# Designing a minibinder against MazF

The target is MazF from Leptotrichiaceae, a member of the toxin family found in bacterial MazE/MazF toxin-antitoxin systems.

Target sequence: MSYKKYEILLINYDPFVGTEITKTRPNIVISSDIYNKLSNQLIAAPITSVHRQWGTRIDIDTKKTKGQIALDQMRSISSVRIVKKLDTLKDEETKKKITETLEIIFE

Starting binder, 73 residues: MTEEERAALRSEEGYELGRRLVEKLGAGTSSLEDYREFVSNLINVLRPFAETNPRARGALDWLLEEQRRLDAQ

The site on the target includes two loop segments, R52 to T56 and L71 to M74, and the end of a helix, where hydrophobic I104, I105 and F106 lead into E107. All structures and outcomes here come from computation rather than experiment.

Each round mutates the binder, starting from the best design so far and comparing the variant with it. Only improvements are carried forward.

## Round 1: F38→V

Would the F38→V variant outcompete the starting design?

Prediction: No, it would plausibly lose by a wide margin. In binder helix 2, F38 rests against target W54. With valine, no reliable binding pose emerges, perhaps because the short side chain cannot replace the aromatic ring.

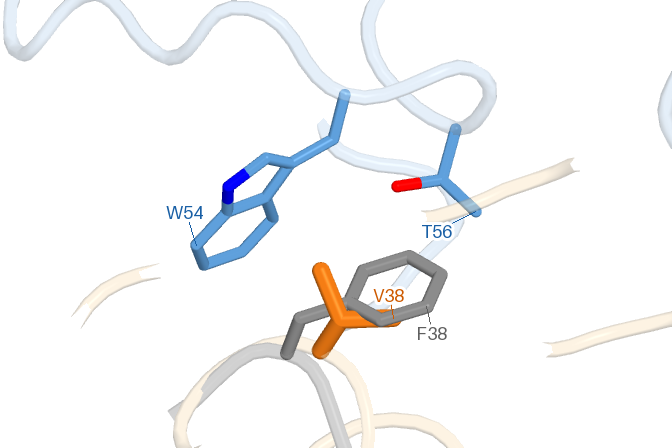
F38→V overlaid on the earlier pose near target W54 and T56, with the old side chain gray, the new one orange and target residues blue. Dashes in these pictures mark polar contacts in a single prediction; the description keeps to bonds found in a majority of the models.

## Round 2: F49→Y

Does the F49→Y variant retain, exceed or fall short of the starting design's binding?

Prediction: It retains it. Either ring at this helix 2 position lies against target F106, and the added hydroxyl gains no contact. F49 stays.

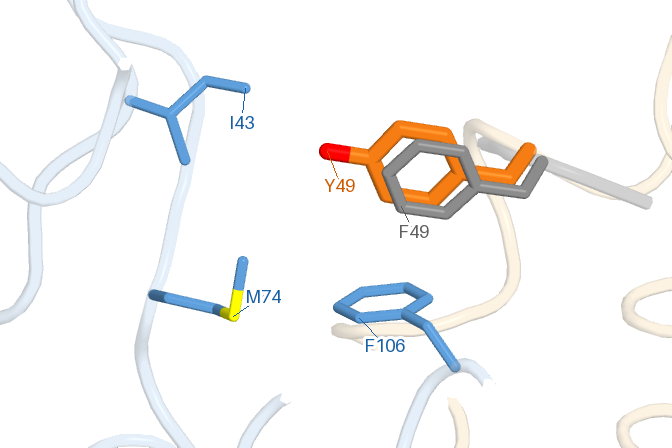
F49→Y beside target I43, M74 and F106.

## Round 3: L17→I

How would you characterise the impact of L17→I on the bound state?

Prediction: Its stability is essentially unaltered. L17, in helix 1, touches target E107, while isoleucine makes no lasting contact, suggesting that this touch contributes little. L17 stays.

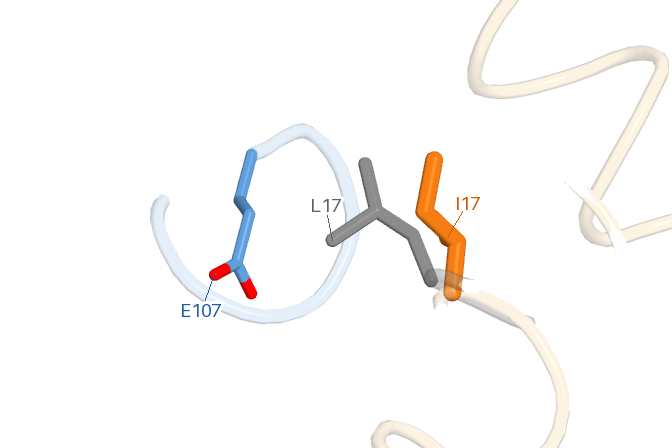
L17→I near target E107.

## Round 4: D34→L and L42→E

How does a binder with D34→L and L42→E compare with the starting design?

Prediction: It probably performs far worse. In helix 2, D34 forms a salt bridge with target R52 and a hydrogen bond with W54, while L42 grazes target T56. The variant has no dependable pose. Removing one charge, adding another in place of leucine, or both could be responsible.

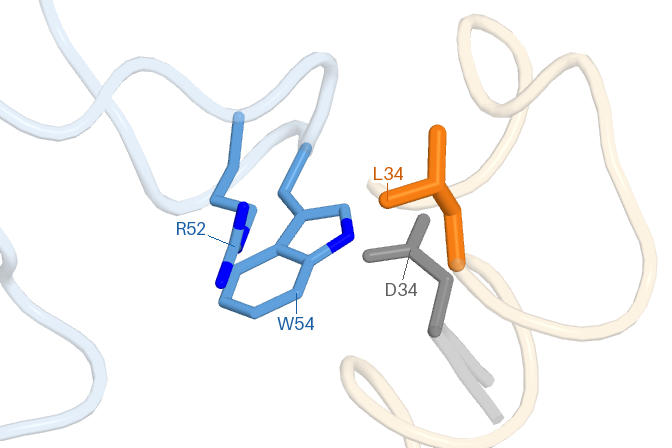
D34→L with target R52 and W54.

## Round 5: L25→I and N41→Y

True or false: would L25→I with N41→Y boost affinity?

Prediction: False; expected affinity drops sharply. L25, in helix 1, nestles among target G55, T56, I104 and I105, with a backbone hydrogen bond to G55. N41, in helix 2, hydrogen-bonds to target D72. The variant cannot be placed reliably, and the two effects cannot be separated.

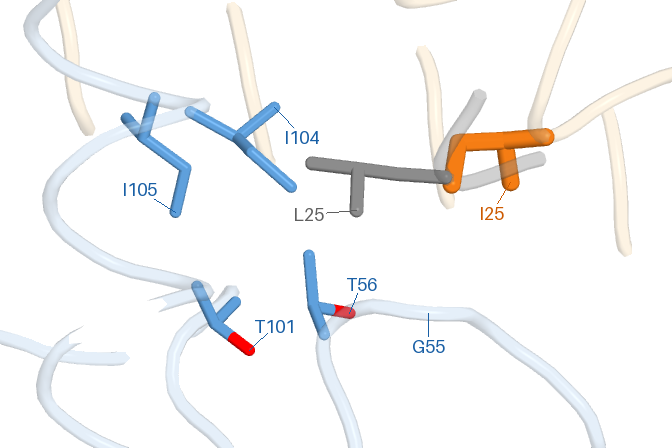
L25→I overlaid on the earlier pose, among target G55, T56, I104 and I105.

## Round 6: G28→M

Does G28→M leave binding unchanged?

Prediction: No, modelled binding falls steeply. G28, in a binder loop, brushes target Q53, whereas methionine finds no steady partner. Binder T29 and D34 lose hold of target W54, although F38 gains target T56. The loop may need glycine's flexibility.

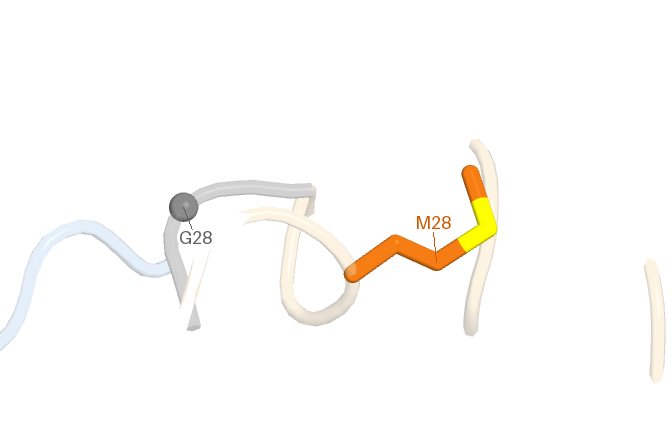
G28→M, with the old binder overlaid on the new pose.

## Round 7: L21→Y and G28→N

Would a variant with L21→Y and G28→N outcompete the starting design?

Prediction: No, plausibly it would lose. In helix 1, Y21 keeps leucine's contacts with target I104 and I105 and adds hydrogen bonds to their backbone. N28 settles against target Q53, but binder T29 leaves target W54. A disturbed loop might outweigh the gains, though neither mutation is tested alone.

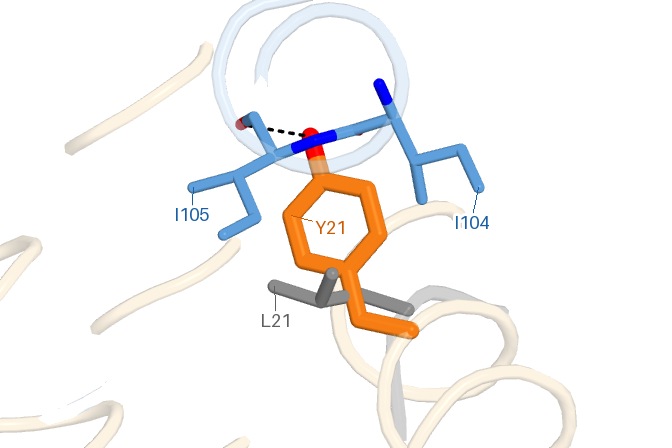
L21→Y against target I104 and I105.

## Round 8: T29→A

Does the T29→A variant retain, exceed or fall short of the starting design's binding?

Prediction: It retains it. Loop residue T29 leans on target W54, while alanine only skims Q53 and W54. Threonine's contact seems dispensable, but with no gain, T29 stays.

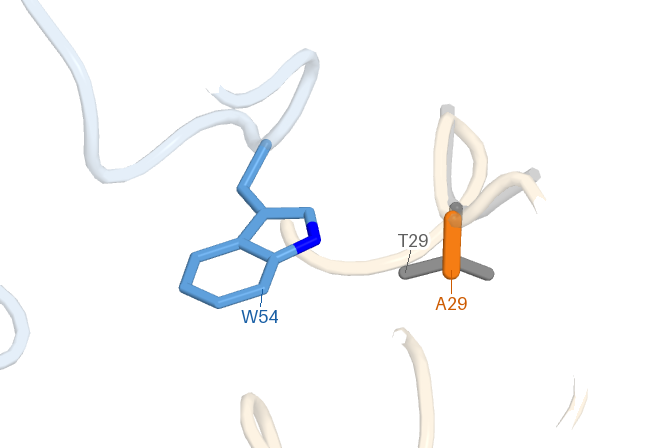
T29→A beside target W54.

## Round 9: V45→L

What does V45→L do to the bound state?

Prediction: It is strongly destabilised. In helix 2, leucine keeps valine's contacts with target D72 and M74 and also reaches I105. However, binder L46 loses target F106, and N41 replaces T29 as a contact for target W54. The longer side chain may shift how the helix sits.

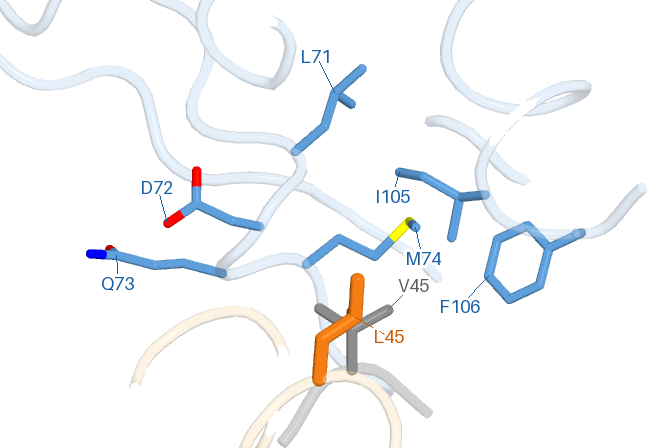
V45→L among target D72, M74, I105 and F106.

## Round 10: L46→H

How does L46→H affect this binder?

Prediction: It probably outperforms the starting design. Histidine preserves this helix 2 position's contact with target F106 and adds a hydrogen bond to the backbone of I105. Binder V45 now reaches target F106 too. Satisfying a backbone polar group without sacrificing packing likely explains the gain. This becomes the best design so far.

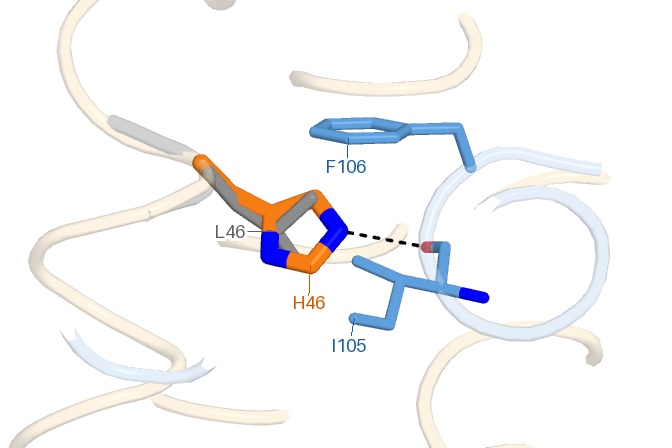
L46→H beside target I105 and F106.

## Round 11: L25→F

True or false: would L25→F raise affinity?

Prediction: False; computed affinity is much lower. The ring keeps leucine's contacts and adds target T101 and I105. Nearby, binder D34 loses target W54, which hydrogen-bonds to binder T29 instead. The extra bulk appears to rearrange its surroundings at a cost.

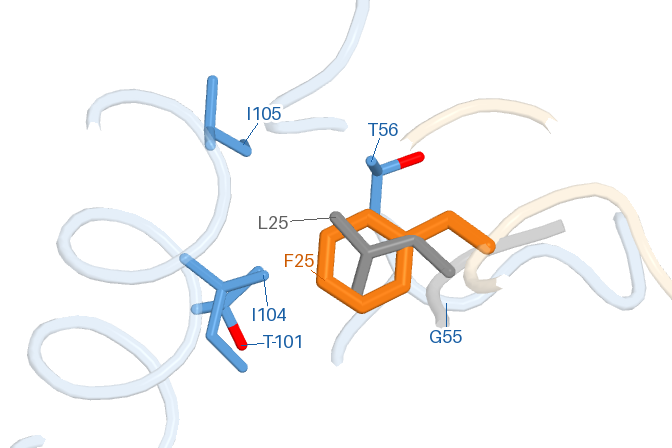
L25→F among target G55, T56, T101, I104 and I105.

## Round 12: D34→E and H46→Q

Do D34→E and H46→Q together leave binding unchanged?

Prediction: Yes, roughly. E34 keeps the hydrogen bond to target W54 and touches R52 without the salt bridge. Q46 loses target F106 but still bonds to the I105 backbone, while binder K24 leaves target I104. Preserving both hydrogen bonds may be enough. Neither mutation is kept.

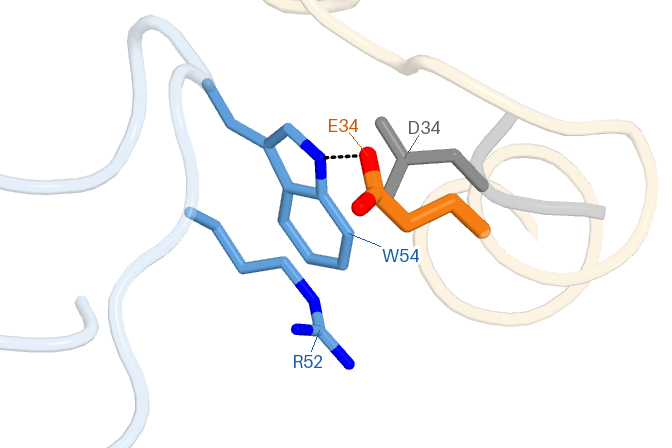
D34→E with target R52 and W54.

## Round 13: K24→M and V45→S

Would a variant with K24→M and V45→S outcompete the best design so far?

Prediction: No, it would plausibly lose heavily. In helix 1, M24 lacks lysine's contact with target I104. Small, polar S45 scarcely reaches target D72 and M74 and loses F106. Despite new contacts elsewhere, binder H46 no longer bonds to target I105. Either mutation could contribute.

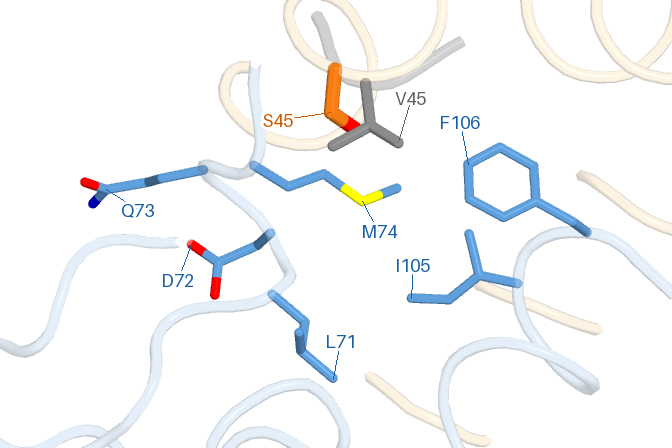
V45→S near target D72, M74, I105 and F106.

## Round 14: F38→Y

Does the F38→Y variant match, exceed or fall short of the best design so far?

Prediction: It falls far short. Tyrosine still meets target W54 and adds T56, but binder D34 loses target W54 and binder K24 loses target I104. There may be no comfortable place for the hydroxyl.

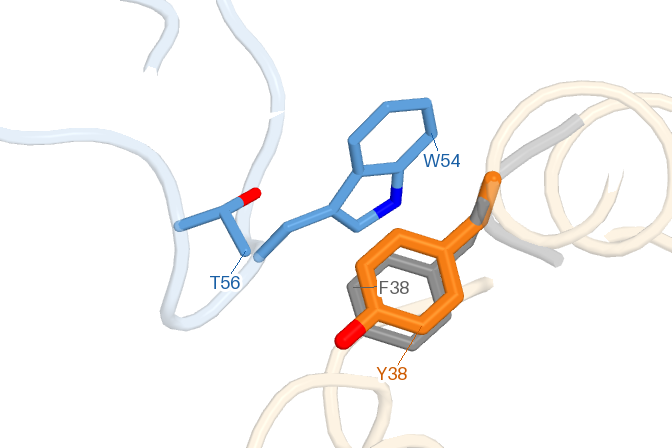
F38→Y against target W54 and T56.

## Round 15: V45→F

How would you describe the effect of V45→F on the bound state?

Prediction: It is destabilised. The ring adds target I105 to valine's contacts, and binder R20 gains a salt bridge with target E107. Yet two hydrogen bonds disappear, from binder N41 to target D72 and from binder H46 to target I105. These losses may outweigh the gains.

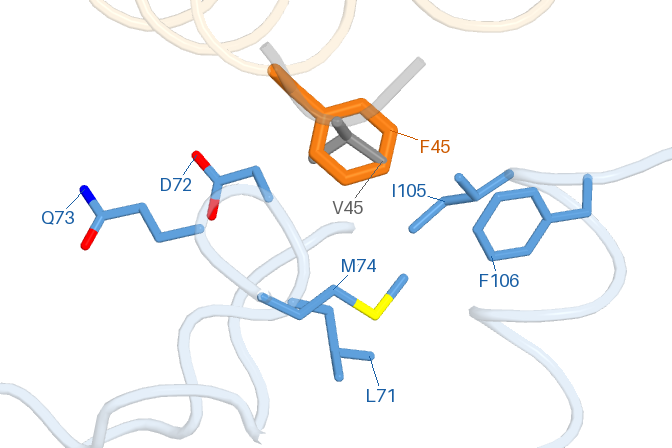
V45→F among target D72, M74, I105 and F106.

## Round 16: F38→N and V45→K

How does the binder fare with F38→N and V45→K?

Prediction: It probably trails the best design so far by a long way. F38 lies against target W54, and V45 against target D72, M74 and F106. Their polar replacements yield no convincing pose, plausibly because two hydrophobic contacts go at once.

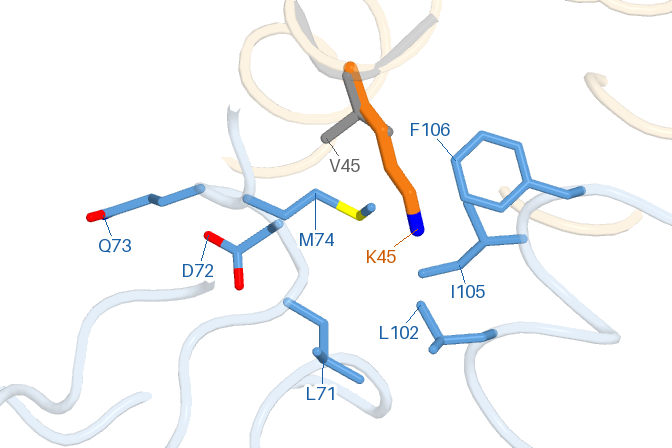
V45→K overlaid on the earlier pose, near target D72, M74 and F106.

## Round 17: L17→I and R57→Q

True or false: would L17→I with R57→Q boost affinity?

Prediction: True, expected affinity rises. I17 touches target E107 as leucine does, and position 57, in helix 3, makes no steady contact before or after. Binder R20 gains a salt bridge with target E107, and L25 reaches target T101. The benefit seems indirect. L17→I alone is neutral in the starting design, but neither mutation is isolated here. Both are carried forward.

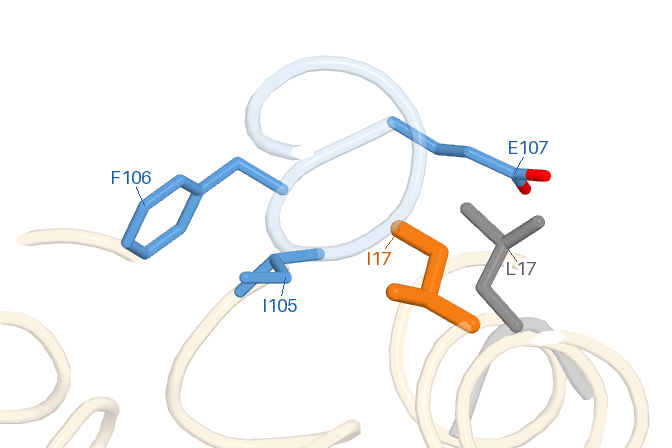
L17→I near target I105, F106 and E107.

## Round 18: L21→A and L25→F

Do L21→A and L25→F leave binding unchanged?

Prediction: No, modelled binding weakens greatly. Alanine gives up leucine's contacts with target I104 and I105, while F25 touches the same residues as L25. The ring, already unfavorable in round 11, apparently cannot compensate for a smaller neighbor.

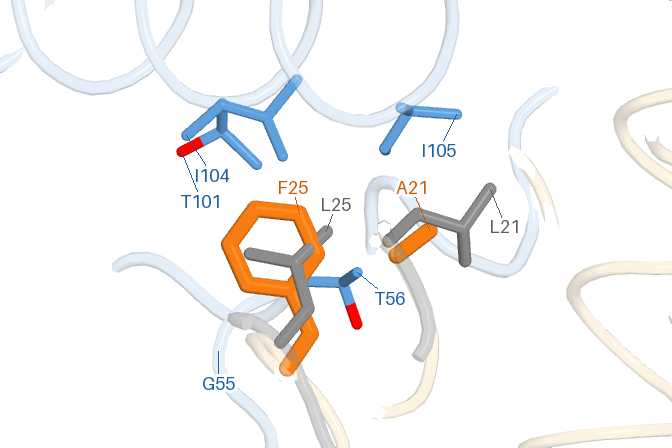
L21→A and L25→F with target G55, T56, T101, I104 and I105.

## Round 19: K24→F

Would the K24→F variant outcompete the best design so far?

Prediction: No, plausibly it would lose by a lot. K24 lies along target I104 and forms a salt bridge with E107; phenylalanine does neither. Binder L25 and H46 also lose target T101 and F106, respectively. Lysine's flexible stem and charged tip seem suited to this spot.

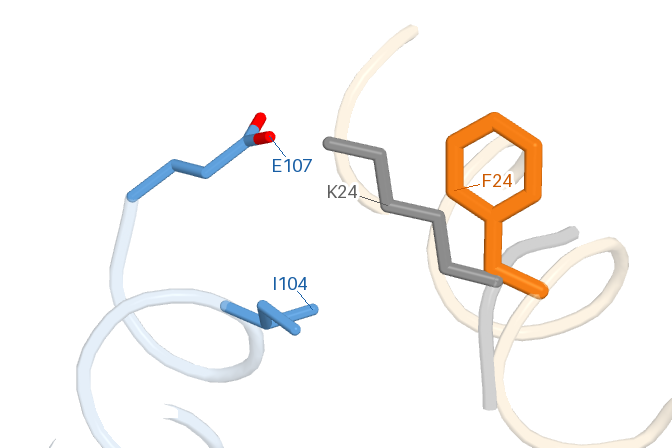
K24→F near target I104 and E107.

## What this target wants from a binder

The best design overall comes from round 17. It carries L17→I, L46→H and R57→Q, has a confidently modelled interface, and is predicted to bind far better than the start.

Final sequence: MTEEERAALRSEEGYEIGRRLVEKLGAGTSSLEDYREFVSNLINVHRPFAETNPRAQGALDWLLEEQRRLDAQ

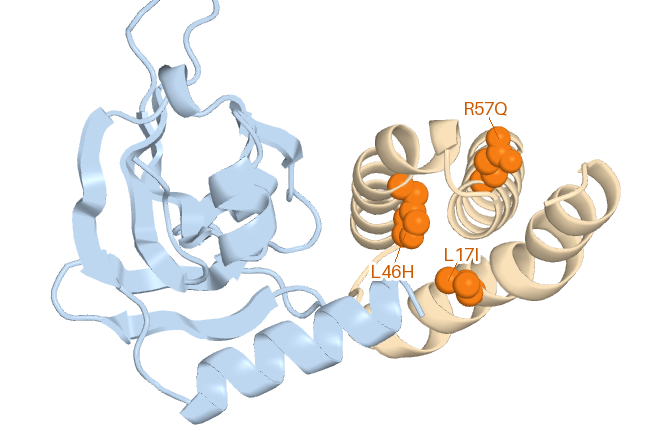
The final complex, with the target pale blue, the binder pale orange and side chains that differ from the start as orange spheres.

The predictions favor closely fitted hydrophobic side chains: binder L21 and L25 against target I104 and I105, F38 against target W54, and V45 beside target M74 and F106. Binder position 49 accepts phenylalanine or tyrosine.

Around these, they favor matched polar partners: acidic residues at binder positions 34 and 37 facing target R52 and W54, N41 facing target D72, and basic R20 and K24 facing target E107. Binder position 46 benefits from a hydrogen-bond donor, such as histidine, that reaches the backbone of target I105.

They disfavor replacing binder G28 or F38, enlarging positions 25 or 45, and making position 24 hydrophobic. Extra contacts tend not to pay when established hydrogen bonds are lost in exchange.